The starting design is an 85-residue minibinder that lays two helices against the BRCT domain of DNA ligase from Thermoanaerobacter sp. Every structure and binding effect described here is computed, and none is measured.

Target: KVSNIFEGKTFVLTGALESYTREEATRMIEERGGKVTNSVSKKTDYVLVGKDPGSKLKKAQELGIKIIDEKQFEEMLKGENI

Starting binder: GKKPTKKEKKAFDLEIIKLENAVDDAIEELAKKNPKEAAEAQAKSDEMDEKKNELFKIGTVDAAKAAIKLVRGVLEYVQKMNALQ

On the binder's first helix, Asp13, Ile17 and Glu20 gather around target Arg22, Asn21 meets the target loop from Asp52 to Gly54, and Asp24 forms a salt bridge with target Lys56. Binder Lys6, Lys9 and Lys10 add polar contacts at one end. On the second helix, Gln42 and Asp46 hydrogen-bond to target Ser39, and Asp49 rests against target Asn38. Each step makes one or more swaps in the reference, meaning the best design so far.

## Step 1: position 17

Does binding get worse or better with Ile17 to Met? Worse, by prediction. Isoleucine fits against target Gly15, Ala16 and Arg22, while methionine keeps only Gly15. Binder Phe56 now reaches target Arg22, but that apparently does not make up for the lost fit.

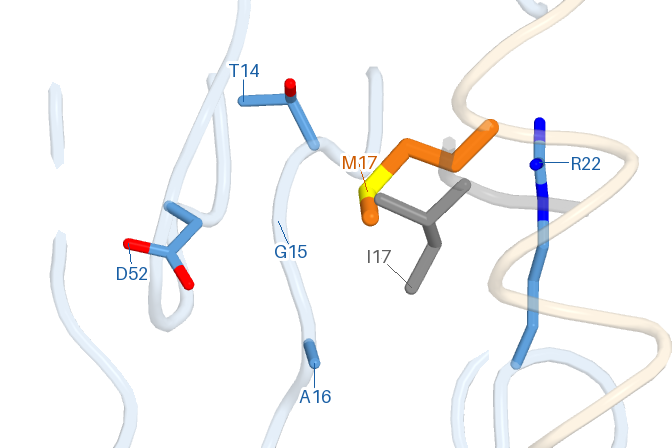
Ile17 to Met, with the old side chain gray, the new one orange, and target residues including Gly15, Ala16 and Arg22 blue. The close-ups each come from a single predicted structure, whose polar contacts are dashed; the text goes by what most predictions agree on, which may be fewer bonds.

## Step 2: position 17

How would you rate Ile17 to Trp? Very harmful to predicted binding. Tryptophan keeps target Gly15 and Ala16 and adds a hydrogen bond to the Gly15 backbone, but loses Arg22. Binder Asn21 also leaves target Gly54, and binder Lys6 parts from target Glu24, suggesting that the bulky ring shifts the helix.

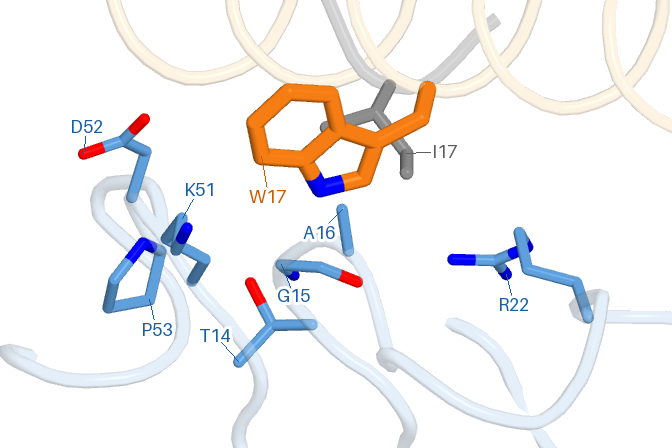
Ile17 to Trp near target Gly15, Ala16, Arg22 and Asp52.

## Step 3: position 24

Would the Asp24 to Gln variant outcompete the reference for the target? No, it is expected to lose by a wide margin. Aspartate lies against target Lys56 and pairs with its positive charge, whereas neutral glutamine only grazes target Ser55. Binder Ile17 also loses target Arg22. The missing salt bridge is the likely main cost.

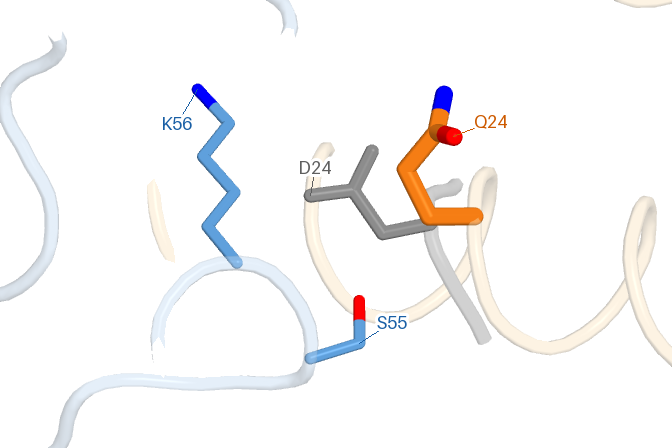
Asp24 to Gln beside target Ser55 and Lys56.

## Step 4: position 28

True or false: with Glu28 to His, the binder no longer binds as well as the reference? True, it is predicted to bind less well. Glutamate only brushes target Ser55 and Lys58, and histidine makes no lasting contact, so direct contacts explain little. A negative charge near the target's lysines may help at a distance.

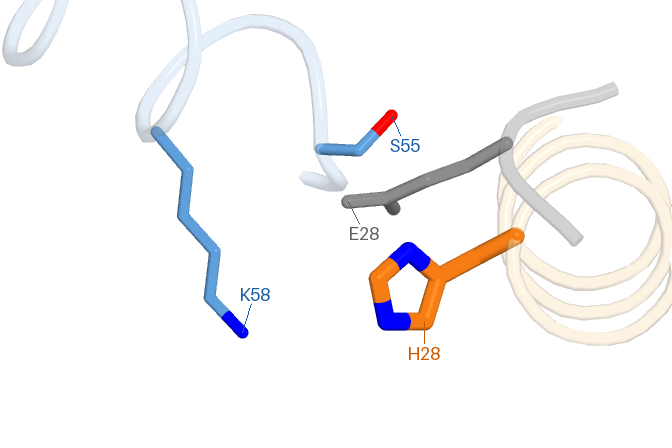
Glu28 to His near target Ser55 and Lys58.

## Step 5: position 24

Does Asp24 to Arg weaken or strengthen the association? It greatly weakens the modelled association. The variant cannot be placed reliably on the target, so its contacts are unknown. A positive side chain replaces the salt-bridge partner of target Lys56, plausibly turning attraction into repulsion.

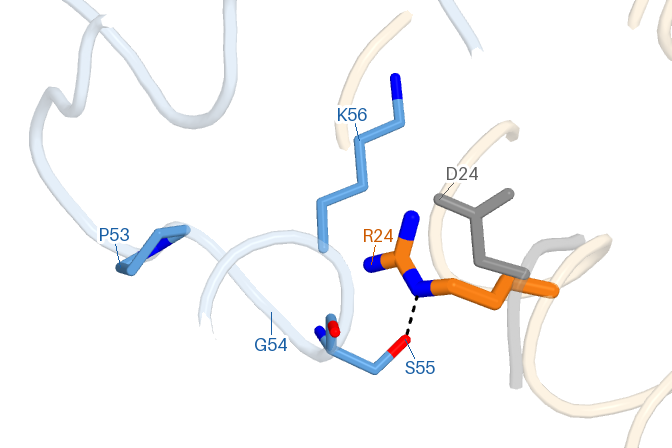
Asp24 to Arg with target Pro53, Gly54, Ser55 and Lys56.

## Step 6: position 25

Is binding worse or better with Asp25 to Ile? The prediction is worse. Aspartate has only a glancing contact with target Ser55, and isoleucine has no stable one. That hardly accounts for the result, though losing negative charge or exposing a greasy side chain could contribute.

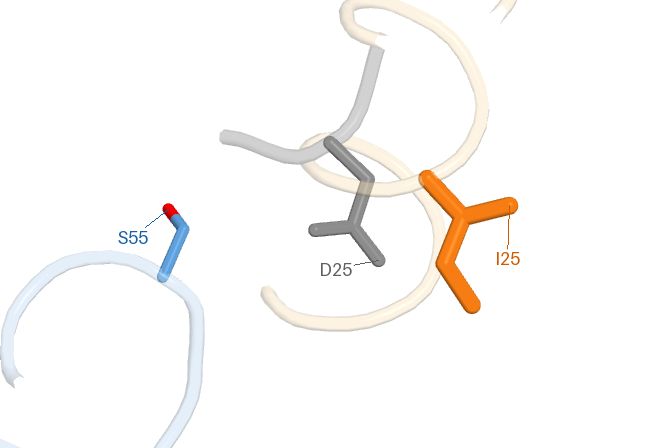
Asp25 to Ile near target Ser55.

## Step 7: position 13

How does Asp13 to Tyr rate as a change to binding? Harmful, as computed. Aspartate sits against target Arg22 and hydrogen-bonds to its backbone. Tyrosine spreads over target Ala16, Thr21 and Arg22, bonding instead to the backbone of Leu17 and Tyr20.

Binder Ser45 and Asp46 gain hydrogen bonds to target Asn38, while binder Lys6, Lys9 and Lys10 lose their polar links to target Glu24, Glu23 and Glu18. A small acid seems to suit this spot better than a broad ring.

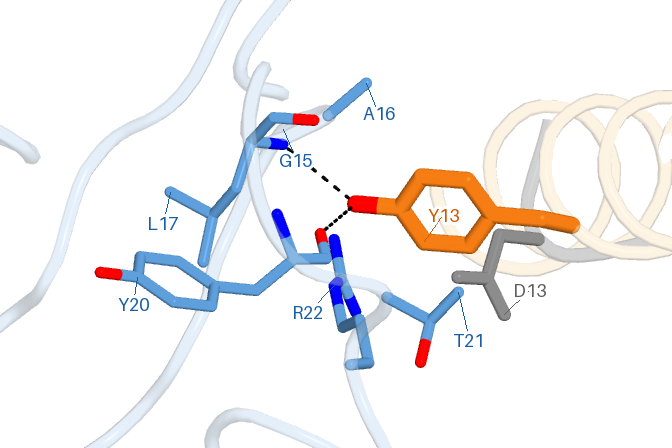
Asp13 to Tyr among target Ala16, Leu17, Tyr20, Thr21 and Arg22.

## Step 8: position 21

Would the Asn21 to Lys variant outcompete the reference? Yes, it is predicted to, and it becomes the reference. Asparagine bonds to the backbone of target Asp52 and touches Gly54. Lysine gives up that bond but lies along target Asp52, Pro53 and Gly54, bringing positive charge near an acid.

The gains and losses elsewhere match those of step 7, which had the opposite outcome, so the benefit probably comes from the lysine's own fit.

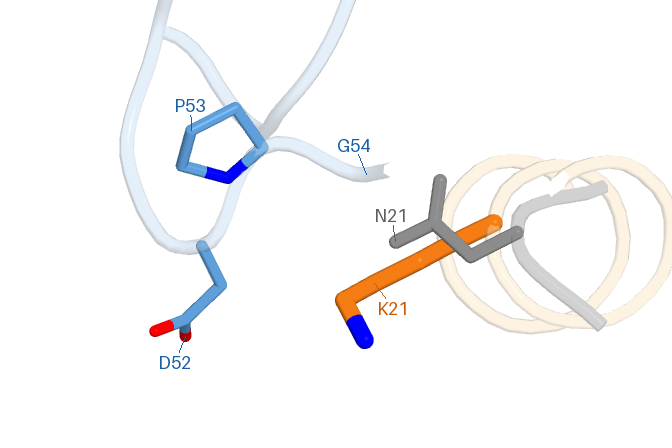
Asn21 to Lys beside target Asp52, Pro53 and Gly54.

## Step 9: positions 17, 46 and 49

True or false: with Ile17 to Asp, Asp46 to Thr and Asp49 to Tyr, the binder falls short of the reference? False; predicted binding improves, and all three swaps carry forward.

Binder Asp17 gives up target Ala16 but forms a salt bridge with Arg22. Binder Thr46 keeps a hydrogen bond to target Asn38 and loses the one to Ser39. Binder Tyr49 covers target Val36, Thr37 and Asn38, where aspartate reached only Asn38. Elsewhere, target Arg22 gains a salt bridge from binder Asp13 and contact with binder Ile16, binder Lys21 bonds to the target Asp52 backbone, and binder Asp24 lies less snugly against target Lys56. No single swap can take the credit.

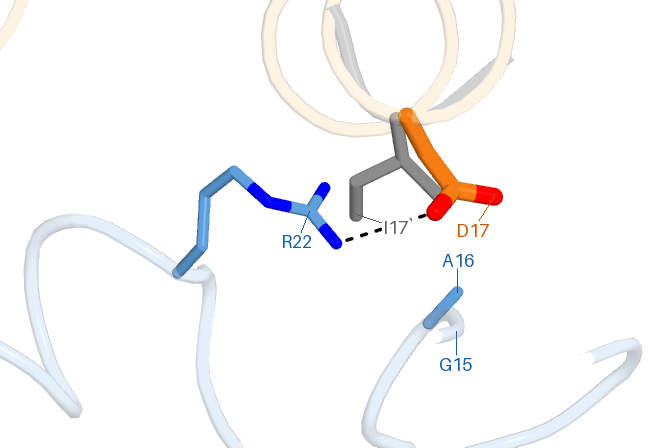
Ile17 to Asp beside target Gly15, Ala16 and Arg22.

## Step 10: positions 24, 28 and 57

Do Asp24 to Leu, Glu28 to Gln and Lys57 to His together weaken or strengthen the association? They weaken it sharply in the prediction, leaving no dependable bound arrangement. In the reference, binder Asp24 pairs with target Lys56, binder Lys57 pairs with target Glu30, and binder Glu28 skims target Ser55. Removing both salt bridges is a plausible cause, although the swaps' effects cannot be separated.

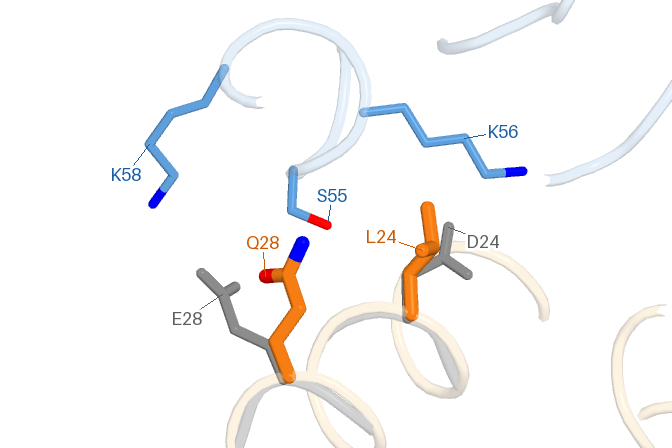
Asp24 to Leu and Glu28 to Gln, with the variant overlaid on the earlier design's pose, near target Ser55, Lys56 and Lys58.

## Step 11: position 10

Does binding get worse or better with Lys10 to Asn? Much worse, according to the prediction. Lysine only skirts target Leu17 and Glu18, and asparagine scarcely meets target Ala16, so the local contacts do not explain so large a drop.

The effect may be indirect: binder Asp13 loses its salt bridge to target Arg22, and binder Ile16 loses contact with the same arginine. Meanwhile, binder Lys9 settles against target Thr21, and binder Asp17 trades close packing with target Gly15 for a hydrogen bond to its backbone.

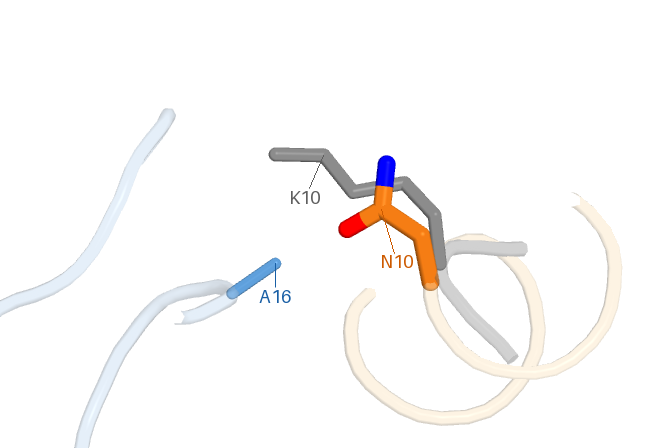
Lys10 to Asn near target Ala16, with the old binder overlaid on the new pose.

## Step 12: positions 17, 27 and 56

How would you rate Asp17 to Ile, Ile27 to Val and Phe56 to Leu together? About neutral for computed binding, so the reference stays. Binder Ile17 touches target Ala16 and Arg22, replacing aspartate's Gly15 contact and Arg22 salt bridge. Position 27 stays clear of the target, and either side chain at 56 meets target Glu23.

The contacts that binder Asp13, Ile16 and Lys21 gained in step 9 disappear. The tie despite these losses suggests that Asp17 is not essential in this setting.

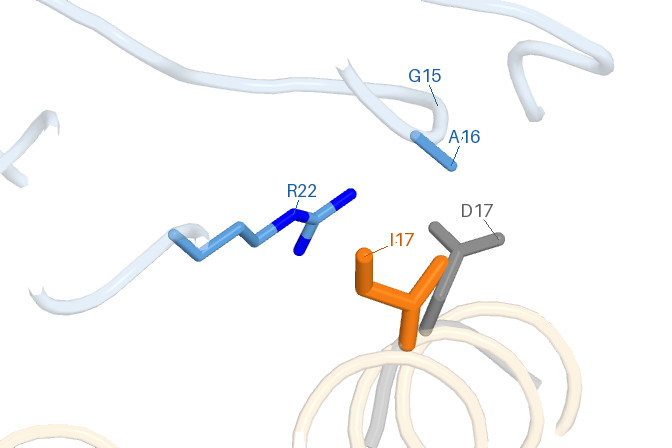
Asp17 to Ile beside target Gly15, Ala16 and Arg22.

## Step 13: position 46

Would the Thr46 to Asp variant beat the reference to the target? Yes, it is expected to bind better, and it becomes the reference. Threonine hydrogen-bonds only to target Asn38, while aspartate bonds to both Asn38 and Ser39, probably because its carboxylate offers two accepting oxygens. This restores the starting residue and suggests that step 9 succeeded despite the threonine.

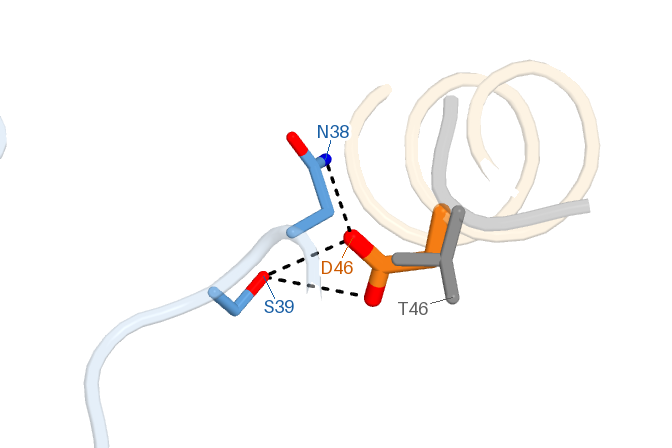
Thr46 to Asp beside target Asn38 and Ser39.

## Step 14: positions 17, 21 and 45

True or false: with Asp17 to Ile, Lys21 to Asn and Ser45 to Lys, the binder no longer matches the reference? True, its predicted binding is far weaker. Binder position 17 loses target Arg22, position 21 loses target Gly54 and the salt bridge it now has with Asp52, and position 45 loses its hydrogen bond to target Asn38.

The salt bridges of binder Asp13 and Asp24 also go, as does the Ile16 contact. Binder Lys6, Lys9 and Lys10 regain their original links, apparently to little effect. Since isoleucine at 17 is tolerated in step 12, suspicion falls on the other swaps or on the combination.

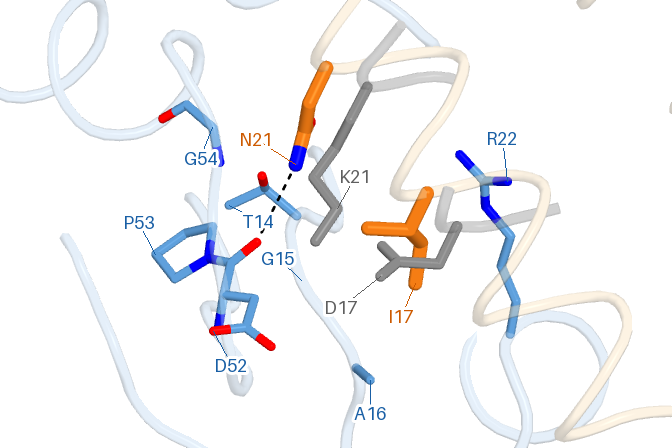
Asp17 to Ile and Lys21 to Asn near target Gly15, Ala16, Arg22, Asp52 and Gly54.

## Step 15: positions 24, 50 and 57

Do Asp24 to Thr, Glu50 to Leu and Lys57 to Asn weaken or strengthen the association? They weaken the computed association greatly. Threonine touches target Lys56 but has no charge to pair with it. Asparagine drops the salt bridge to target Glu30 and only brushes Glu23, while leucine loses a faint contact with target Val36. Binder Glu28 gains a hydrogen bond to target Ser55. As in step 10, the two lost salt bridges are the likeliest explanation.

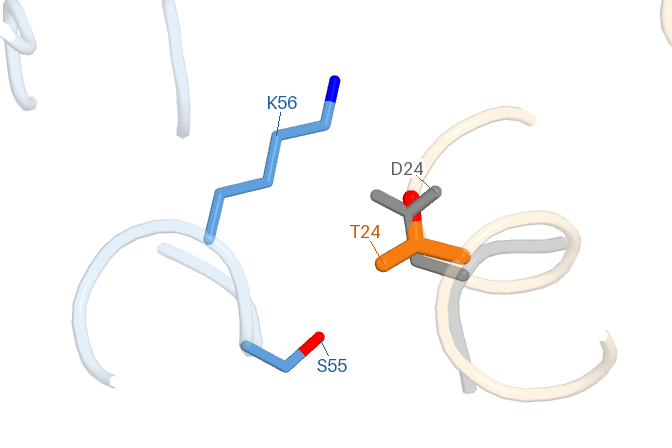
Asp24 to Thr beside target Ser55 and Lys56.

## Step 16: position 42

Is binding worse or better with Gln42 to Phe? Far worse, as modelled. Glutamine hydrogen-bonds to target Ser39, which a phenyl ring cannot do in the same way. The ring may also crowd this polar patch, but the variant has no trustworthy placement in which to check.

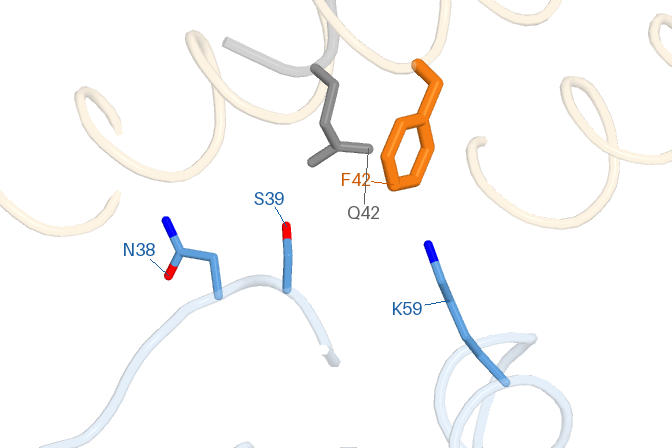
Gln42 to Phe near target Asn38, Ser39 and Lys59.

## Step 17: position 37

How does Glu37 to Leu rate as a change to binding? Neutral, by prediction, and the reference stays. Neither side chain keeps contact with the target, which probably explains why removing this charge matters so little.

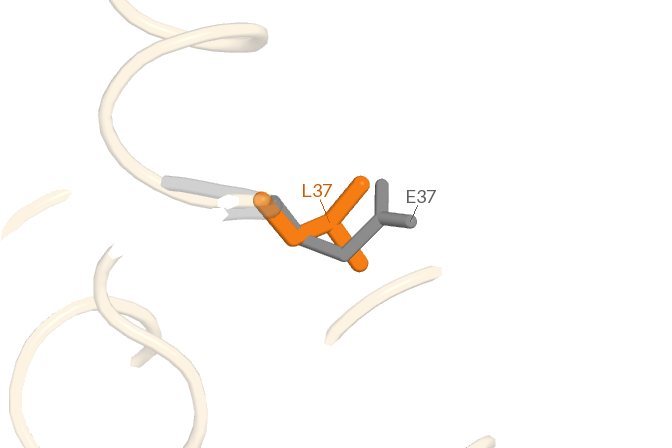
Glu37 to Leu, with no target residue close enough to draw.

## The resulting design

The best design is the reference from step 13, whose predicted binding is far better than the start's and whose interface is modelled with confidence. It differs from the start by Ile17 to Asp, Asn21 to Lys and Asp49 to Tyr.

Final binder: GKKPTKKEKKAFDLEIDKLEKAVDDAIEELAKKNPKEAAEAQAKSDEMYEKKNELFKIGTVDAAKAAIKLVRGVLEYVQKMNALQ

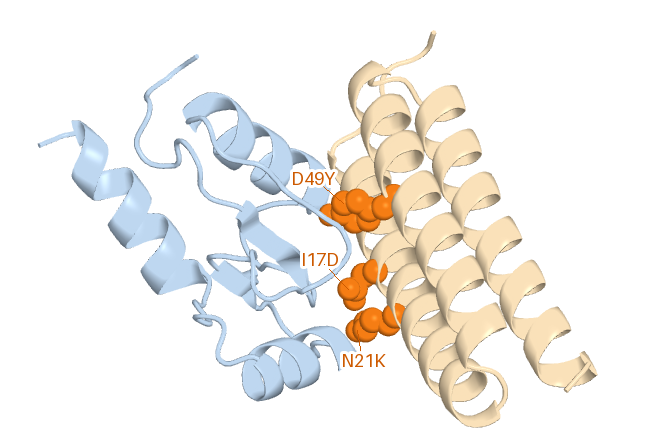
The whole final complex, with the target pale blue, the binder pale orange, and side chains that differ from the start as orange spheres.

On the first helix, the predictions favor charges that complement the target: Asp13 for target Arg22, Lys21 for the target's Asp52 loop, and Asp24 for target Lys56. Every variant that replaces binder Asp24 fares far worse. Binder Ile16 rests against target Arg22, and position 17 beside it suits a compact aspartate or isoleucine better than methionine or tryptophan.

On the second helix, they favor hydrogen-bonding side chains, Gln42, Ser45 and Asp46, facing target Asn38 and Ser39. Binder Tyr49 covers target Val36 to Asn38, binder Phe56 meets target Glu23, and binder Lys57 pairs with target Glu30, though none of these three is tested alone.

The predictions argue against aromatic rings at binder positions 13, 17 and 42. They also caution against treating lightly touching residues as free to change, since the swaps tried at binder Lys10, Asp25 and Glu28 all lower expected binding.